Side-chain replacements in an antibody Fv against an iron chaperone

The starting design was an antibody Fv directed at an iron chaperone from Terrimonas ferruginea, possibly one domain of that protein.

Target: MAFTSIDAYIASCAAEHKEGLEQMRQIIRKAAPGAEEVISYAMPTFRLNDRNLIHFAANKNHIGLYPGPGVIEEFAAETTAYNGSKGSIHFPYDKALPKTLITRMVKAGIRRNEERAAKRAKK

Starting design: VH: QVQLQQSGAELMKPGASVKISCKATGYDFTDHDIAWVKQRPGHGLEWIGEIRLYSGKTNYNEKFKGKATFTADTSSNTAYMQLSSLTSEDSAVYYCARDDDEIFIMEYWGQGTTLTVSS VL: DIQMTQTTSSLSASLGDRVTISCRASQDVGFLLNWYQQKPDGTVKLLIYYTEALASGVPSRFSGSGSGTDYSLTISNLEQEDIATYFCQQNEGRRITFGGGTKLEIK

Folding the sequences together gives this model.
Amino acid sequence: MAFTSIDAYIASCAAEHKEGLEQMRQIIRKAAPGAEEVISYAMPTFRLNDRNLIHFAANKNHIGLYPGPGVIEEFAAETTAYNGSKGSIHFPYDKALPKTLITRMVKAGIRRNEERAAKRAKK
Amino acid sequence: QVQLQQSGAELMKPGASVKISCKATGYDFTDHDIAWVKQRPGHGLEWIGEIRLYSGKTNYNEKFKGKATFTADTSSNTAYMQLSSLTSEDSAVYYCARDDDEIFIMEYWGQGTTLTVSS
Amino acid sequence: DIQMTQTTSSLSASLGDRVTISCRASQDVGFLLNWYQQKPDGTVKLLIYYTEALASGVPSRFSGSGSGTDYSLTISNLEQEDIATYFCQQNEGRRITFGGGTKLEIK
């Protein structure tokens, strides 16, 4: 089923995963108060300046956070304790989310998003 | 519209080096990565690695370290892959693809460059 | 590395058929599973990303499904232009890996 909102997406998830997904959503929302919540690439997404800022997704055993490759690189040393892909960091459902770390990654994503918006405006 | 235009076919001798180009149009070149993929005849697709255009950082599949070198020229919106010390095992079609920097999908591909290494 | 297996290397089908191509991962890829089409002339095109999302311009007769380690691409109402090799690809691991491909021919 295609989802039209993050609410619908989370409602469709396994009951035991919903609290963690909602916590992730709230951390991002608080860190990026100007961002719009949408679904993009079939994932919960926050948009800023006509671009996607950050995504997250429910995986079988973890929440995947997709903060952008520049953010992944910037935080590589601080995220060594987590599994991940080249574009995501994996947060197991059975561990508390690191609110401060996620907030810092979202804010770095905002800075990069704003730099790209400024670059587009000059063209 | 996004397009990736690769350089033409190459016929090379063993031991030589070759540089394949991938010119990008239709988007801001430094917003995304360029991935390189190898396909030998009758084989599947093999990821060689990528270059992150906003930083210039490269990431290579261990199998291709020492074989492939990625560079880019942001003034011409062109990415390059150099293959060194060519052998017959390097005969393949090589693709570049734009690797989306948000979700890491390769939505746009070049047309491919055929490399033949023979004596 | 995550190994991607397409056990069917080639198959033949008739125009109008419904065809299913399977892909198995050596471990859970968390829906991060994409499908590519390679035409006989070598042109490569993204069809499906993240298990079931259609890429831009892809006809609705293509669909994807699966979870965990088992994924499928389905082509309904097979057309002549669907002659191609189909590759799955996972994006969960540190390195991208592709399945070996399934060559589709029309009888």
């Amino acid at each position: 089923m295609a989802f039209t909102s993050i609410d619908a997406y989370i409602a469709s998830c396994a009951a035991e995963h919903k609290e963690g997904l909602e916590q992730m959503r709230q951390i991002i929302r608080k860190a990026a108060p100007g961002a719009e919540e949408v679904i993009s690439y079939a994932m919960p997404t926050f948009r800023l300046n006509d671009r996607n800022l950050i995504h997250f997704a429910a995986n079988k055993n973890h929440i995947g956070l997709y903060p952008g490759p520049g953010v992944i690189e910037e935080f590589a040393a601080e995220t060594t304790a987590y599994n991940g892909s080249k574009g995501s960091i994996h947060f197991p459902y059975d561990k508390a989310l690191p609110k401060t770390l996620i907030t810092r990654m979202v804010k770095a994503g905002i800075r990069r998003n704003e730099e790209r918006a400024a670059k587009r405006a000059k063209k | 519209q996004v397009q990736l235009q690769q350089s033409g076919a190459e016929l090379m001798k063993p031991g030589a080096s070759v540089k394949i180009s991938c010119k990008a149009t239709g988007y801001d070149f430094t917003d995304h990565d360029i991935a390189w993929v190898k396909q030998r005849p009758g084989h599947g697709l093999e990821w060689i690695g990528e270059i992150r255009l906003y930083s210039g950082k490269t990431n290579y599949n261990e199998k291709f370290k020492g074989k492939a070198t990625f560079t880019a020229d942001t003034s011409s919106n062109t990415a390059y892959m150099q293959l060194s010390s060519l052998t017959s095992e390097d005969s393949a079609v090589y693709y570049c693809a734009r690797d989306d920097d948000e979700i890491f999908i390769m939505e746009y591909w070049g047309q491919g460059t055929t490399l033949t290494v023979s004596s | 590395d995550i190994q991607m297996t397409q056990t069917t290397s080639s198959l033949s089908a008739s125009l109008g058929d419904r065809v299913t191509i399977s892909c198995r991962a050596s471990q859970d890829v968390g829906f991060l599973l994409n499908w590519y089409q390679q035409k006989p002339d070598g042109t490569v095109k993204l069809l499906i990303y993240y298990t079931e999302a259609l890429a831009s311009g892809v006809p609705s007769r293509f669909s994807g499904s699966g979870s965990g380690t088992d994924y499928s691409l389905t082509i309904s109402n097979l057309e002549q232009e669907d002659i191609a090799t189909y590759f799955c690809q996972q994006n969960e691991g540190r390195r991208i890996t592709f399945g070996g491909g399934t060559k589709l021919e029309i009888k």

All structures and changes in binding described here came from computation, with no experimental measurement. Heavy- and light-chain residues carry the prefixes H: and L:, and target residues carry none. Numbering is sequential along each chain and follows no antibody scheme.

CDR-H3 lay at the centre of the site, with H:E102 hydrogen-bonded to N52, H:I103 against Y41 and H55, and H:F104 against P69, K86 and G87. K86, in a target loop, formed salt bridges with H:E50 and H:D99. Further charge pairs joined H:D31 and H:D101 to R116, H:D28 to K119, and H:R52 to E73. On the light-chain side, L:Y49 and L:Y50 met Y41 and M43, L:L32 rested on Y66, and L:E92 hydrogen-bonded to H90.

1. The replacement L:E92Y, in CDR-L3, was predicted to be harmless. Like the glutamate, the tyrosine lay against H90 and hydrogen-bonded to it. It also reached H62 and made a backbone hydrogen bond to S85, but these additions brought no clear advantage, and the starting sequence remained the working design.

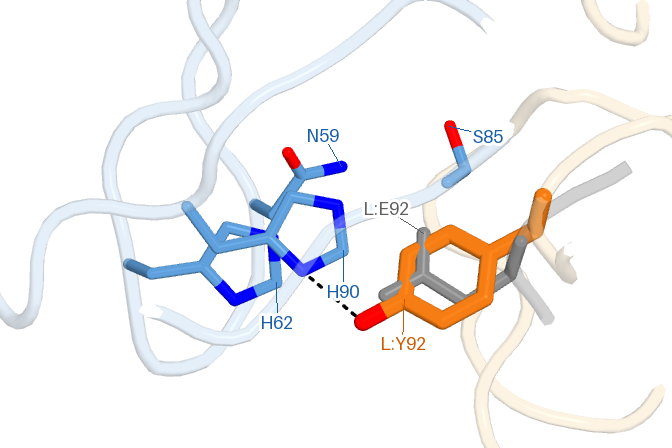
L:E92Y, with the old side chain in gray, the new one in orange, and target residues N59, H62, S85 and H90 in blue. These views use one predicted model apiece and draw its polar contacts as dashes; the discussion ignores those that don't recur across predictions.

2. In CDR-H3, H:F104L was predicted to be harmless. Leucine covered P69, K86 and G87 as phenylalanine had, suggesting that an aliphatic group could stand in for the ring. Elsewhere, H:D33 gained a salt bridge with K86 and H:D31 lost its backbone hydrogen bond to R116. Phenylalanine was retained.

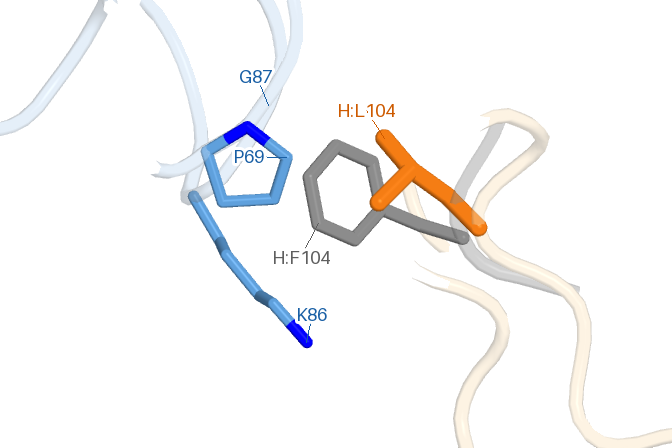
H:F104L beside target residues P69, K86 and G87.

3. This step combined H:D31T in CDR-H1 with H:I105R in CDR-H3, and the pair was predicted to be harmful. The aspartate had held R116 through a salt bridge and a backbone hydrogen bond, while the isoleucine had only grazed Y41. The variant could not be placed reliably on the target, so its contacts were unknown. Removing an acid and adding a base may have suited this lysine- and arginine-rich site poorly, but neither replacement could be blamed individually. Both were dropped.

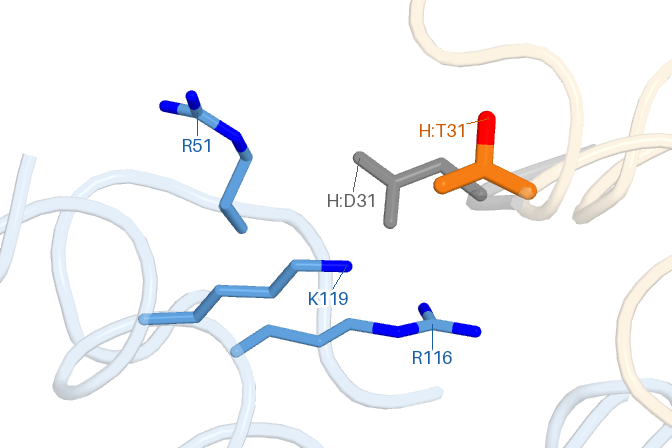
H:D31T with target residues R51, R116 and K119.

4. Lengthening an acidic side chain in CDR-H3 through H:D99E was predicted to be helpful. The aspartate had formed a salt bridge with K86, whereas the glutamate made only marginal contact with it, and H:D101 no longer rested on P69. These changes did not explain the improvement. H:E99 entered the working design.

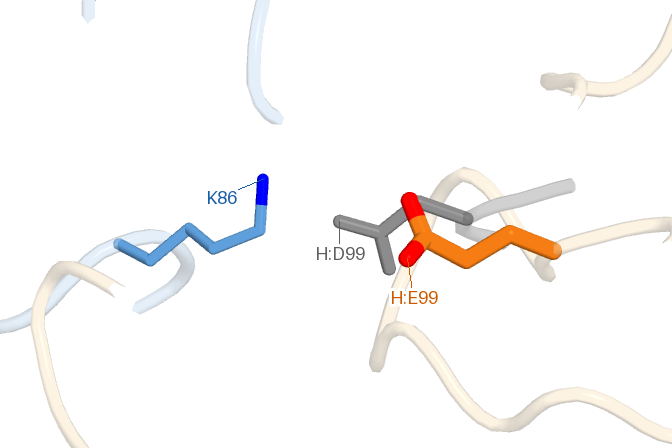
H:D99E and target residue K86.

5. The CDR-L1 replacement L:L32H was predicted to be harmless. Histidine preserved the leucine's contact with Y66, on a target strand, and added a hydrogen bond to it. That bond may only have repaid the cost of taking a polar ring out of water. The working design kept leucine.

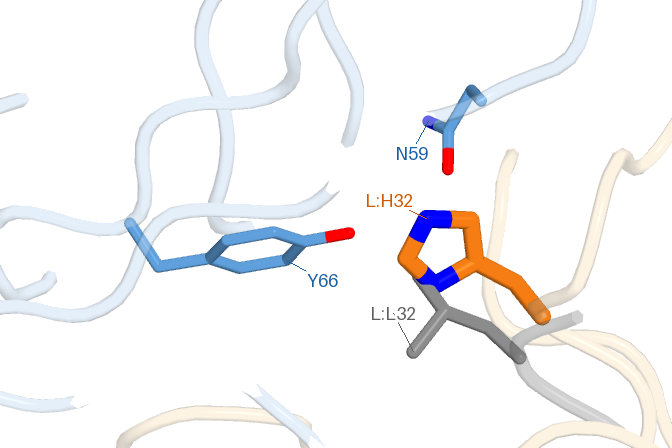
L:L32H near target residues N59 and Y66.

6. Made together, L:L32R and L:E92Y were predicted to be very helpful. Arginine still lay against Y66, and it added hydrogen bonds to that residue and to the backbone of K86. At L:92, the glutamate's hydrogen bonds to S85 and H90 gave way to tyrosine packing on both, with a main-chain hydrogen bond to the K86 backbone. Nearby, L:R94 gained a backbone hydrogen bond to K86 and H:I103 reached Y66. The tyrosine alone had made little difference in step 1, so the gain plausibly arose from the arginine or from the two jointly securing the K86 loop. Both were carried forward.

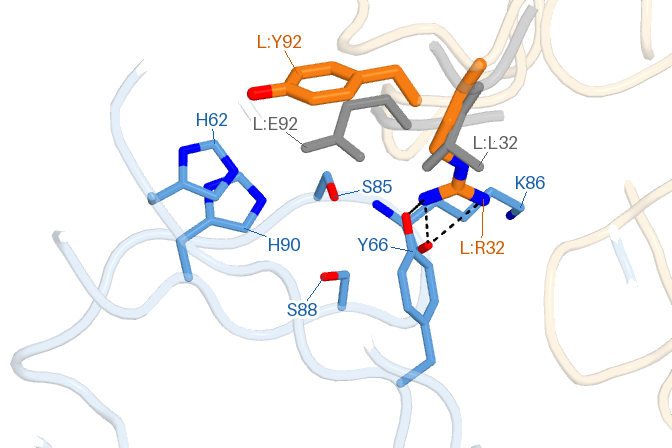
L:L32R and L:E92Y among target residues Y66, S85, K86 and H90.

7. L:R32H was predicted to be strongly harmful. Histidine kept both the packing and the hydrogen bond with Y66 but lacked the bond to the K86 backbone, and a salt bridge gained between H:R52 and E73 did not compensate. Since L:Y92 was still present, this step isolated the arginine's contribution, which probably lay in being long enough to link Y66 with the loop. Arginine stayed.

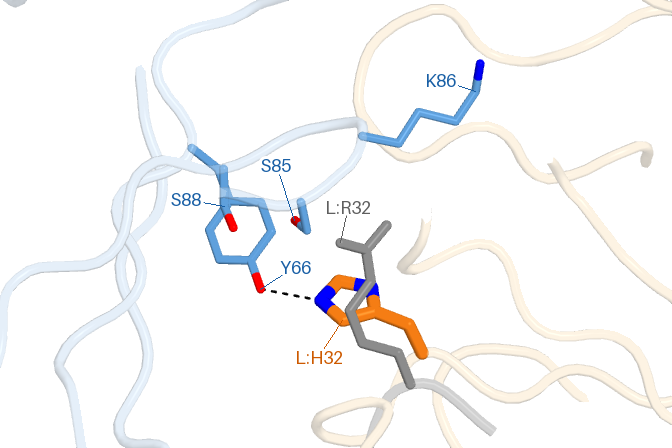
L:R32H with target residues Y66, S85, K86 and S88.

8. For L:Y92D, the predicted effect was very harmful. The short aspartate only brushed G84, S85, K86 and H90, giving up the tyrosine's packing and main-chain bond. L:R32 and L:R94 also lost their hydrogen bonds to K86. New contacts, from H:W47 and L:G93 to K86 and from L:E52 to the backbone of M1, did not make up the difference. The tyrosine, which was retained, appeared to help position its neighbours against the loop.

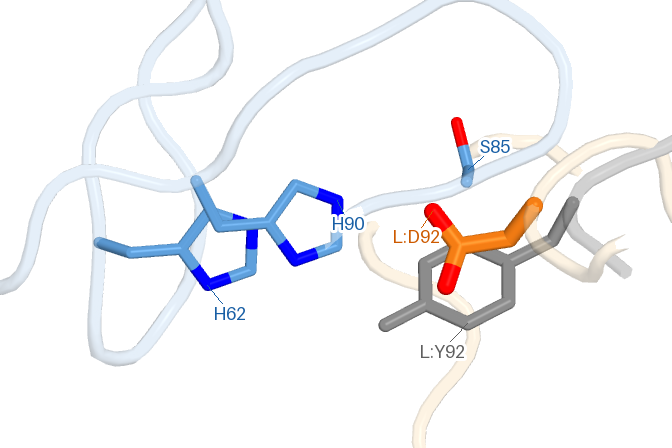
L:Y92D beside target residues H62, S85 and H90.

9. The CDR-L3 replacements L:N91K and L:I96F were jointly predicted to be highly harmful. Beforehand, L:I96 had lain against K86 and L:N91 had touched it lightly; afterwards, no dependable model of the complex emerged. A new positive charge near K86 might have repelled it, or the larger ring might have crowded it, but these possibilities could not be separated. Neither replacement was kept.

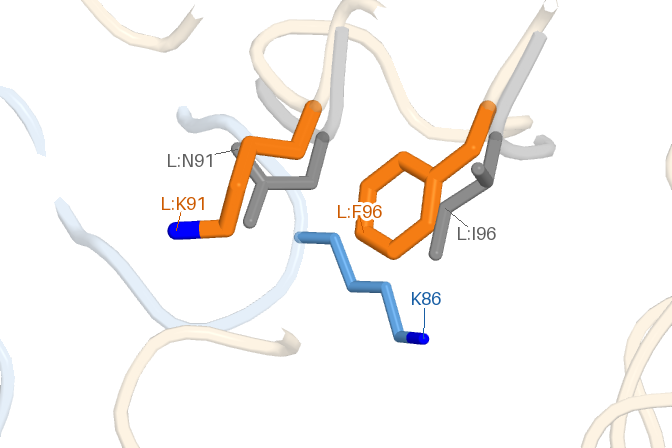
L:N91K and L:I96F with target residue K86.

10. Introducing glutamine through L:Y92Q was predicted to be strongly harmful. It made only glancing contact with S85, K86 and H90, and the hydrogen bonds from L:92, L:R32 and L:R94 to K86 again disappeared. Gains elsewhere, including L:R94 against S85 and the salt bridge from H:R52 to E73, were insufficient. Because a neutral amide fared like the aspartate, loss of the ring was a likelier cause than charge. The working design was unchanged.

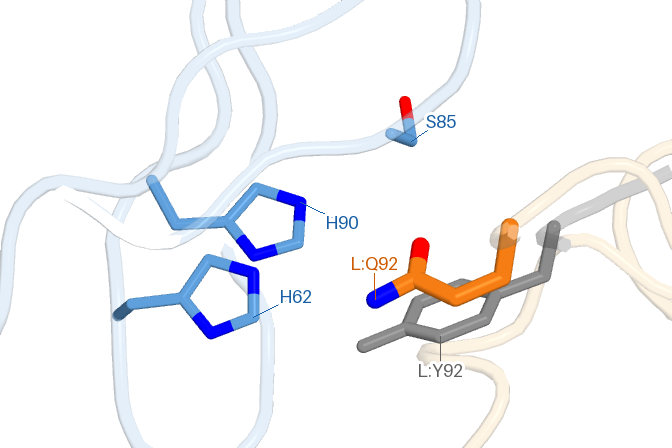
L:Y92Q near target residues H62, S85 and H90.

11. In CDR-H3, H:E102F was predicted to be helpful. The glutamate had touched N52 and H55 and hydrogen-bonded to both. Phenylalanine surrendered those bonds but spread across N52, L53, H55, P67 and G68, while L:R32 lost its hydrogen bond to Y66. This patch of strand and loop apparently suited a broad nonpolar ring better than a carboxylate, which is costly to strip of water. H:F102 joined the working design.

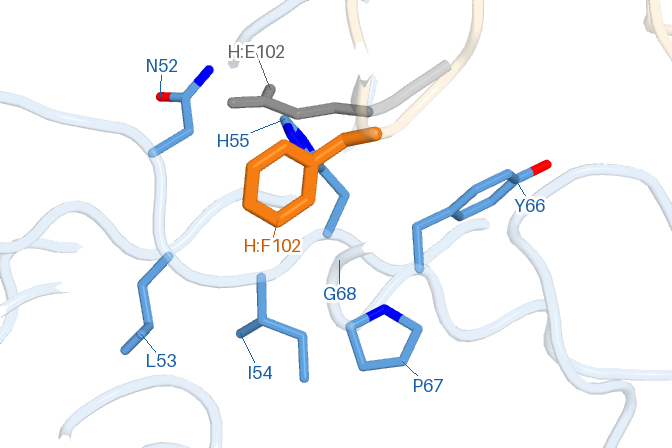
H:E102F among target residues N52, L53, H55, P67 and G68.

12. The replacement L:R32W was predicted to be very harmful. Arginine had been resting on Y66 while hydrogen-bonding to S85 and the K86 backbone. Tryptophan lay against M43 and Y66 and bonded to the latter, but made neither bond to the loop. H:D101, H:I103 and L:Y92 lost their packing against P69, Y66 and S85, respectively, although H:E99 gained a salt bridge with K86. Bulk seemed no substitute for the arginine's flexible reach, and the replacement was discarded.

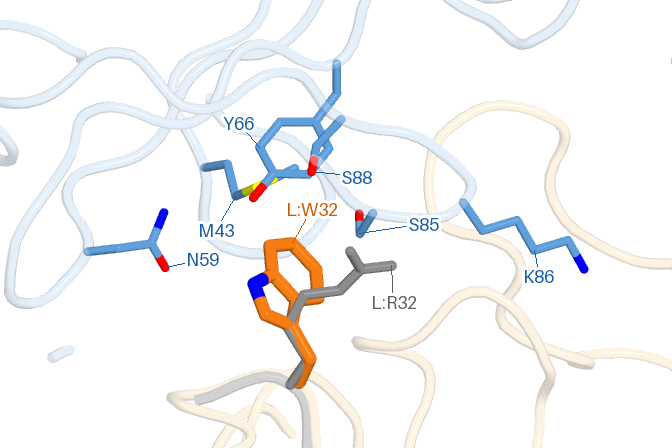
L:R32W with target residues M43, Y66, S85 and K86.

13. Pairing H:I34M in CDR-H1 with L:R32H was predicted to be highly harmful. Neither side chain at H:34 made lasting contact with the target. The histidine touched Y66 and S85 and hydrogen-bonded to S85, but again missed the K86 backbone, and H:D101 lost its packing against P69. Step 7 suggested that the histidine could account for the decline, though an indirect effect of the methionine remained possible. Neither was adopted.

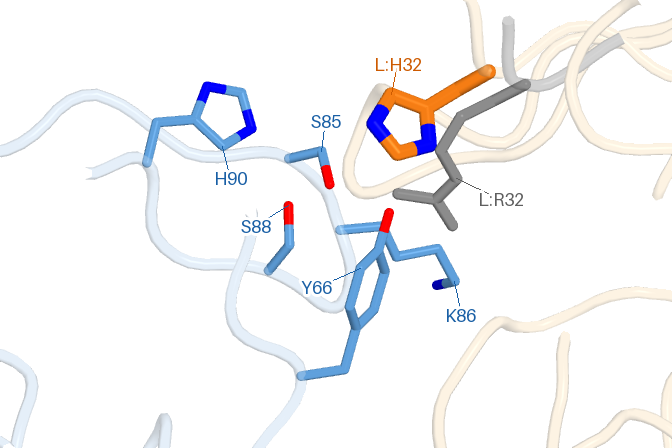
L:R32H beside target residues Y66, S85, K86 and H90.

14. H:R52W, in CDR-H2, was predicted to be harmless. Arginine had rested on P69, whereas tryptophan lay on E73, a helical turn away. H:Y54 took over the contact with P69, and R120 gained packing from H:D28 and a salt bridge from H:D31. The exchanges appeared to balance, and arginine was kept.

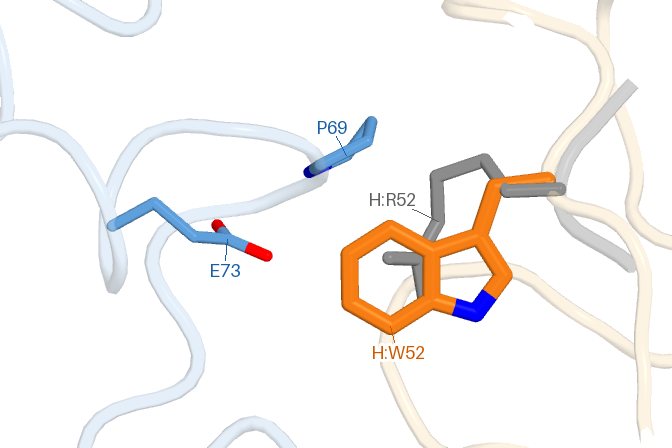
H:R52W with target residues P69 and E73.

The best design overall was the working design from step 11, carrying H:D99E, H:E102F, L:L32R and L:E92Y. It was predicted to bind far better than the starting design, and its interface was modelled with confidence.

Final design: VH: QVQLQQSGAELMKPGASVKISCKATGYDFTDHDIAWVKQRPGHGLEWIGEIRLYSGKTNYNEKFKGKATFTADTSSNTAYMQLSSLTSEDSAVYYCAREDDFIFIMEYWGQGTTLTVSS VL: DIQMTQTTSSLSASLGDRVTISCRASQDVGFRLNWYQQKPDGTVKLLIYYTEALASGVPSRFSGSGSGTDYSLTISNLEQEDIATYFCQQNYGRRITFGGGTKLEIK

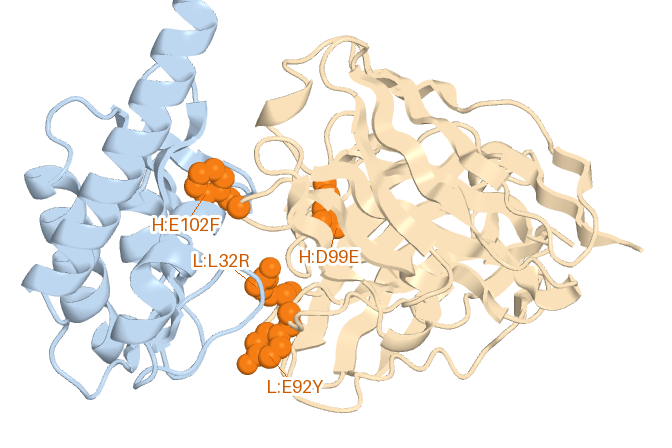
The whole final complex, with the target in pale blue, the binder in pale orange, and the side chains that differ from the start as orange spheres.

Above all, the predictions favored a binder that held the target's K86 loop by its backbone. This called for a long hydrogen-bond donor at L:32, where arginine linked Y66 to S85 and K86, together with an aromatic ring at L:92 against S85 and H90. Around K86, H:E50 supplied a countercharge while H:F104 and L:I96 provided nonpolar cover. The predictions also favored phenylalanine at H:102 over the patch around H55 and, for unclear reasons, glutamate over aspartate at H:99. H:I103, H:I105, L:Y49 and L:Y50 covered the surface at Y41 and M43, though none was varied alone.

Leucine at H:104 and tryptophan at H:52 were tolerated without benefit. The predictions argued against trading L:R32 for histidine or tryptophan, and against trading L:Y92 for a smaller polar residue. They also disfavored both paired replacements that made the binder more positive at H:31 and H:105 or at L:91 and L:96, although charge was never isolated as the cause.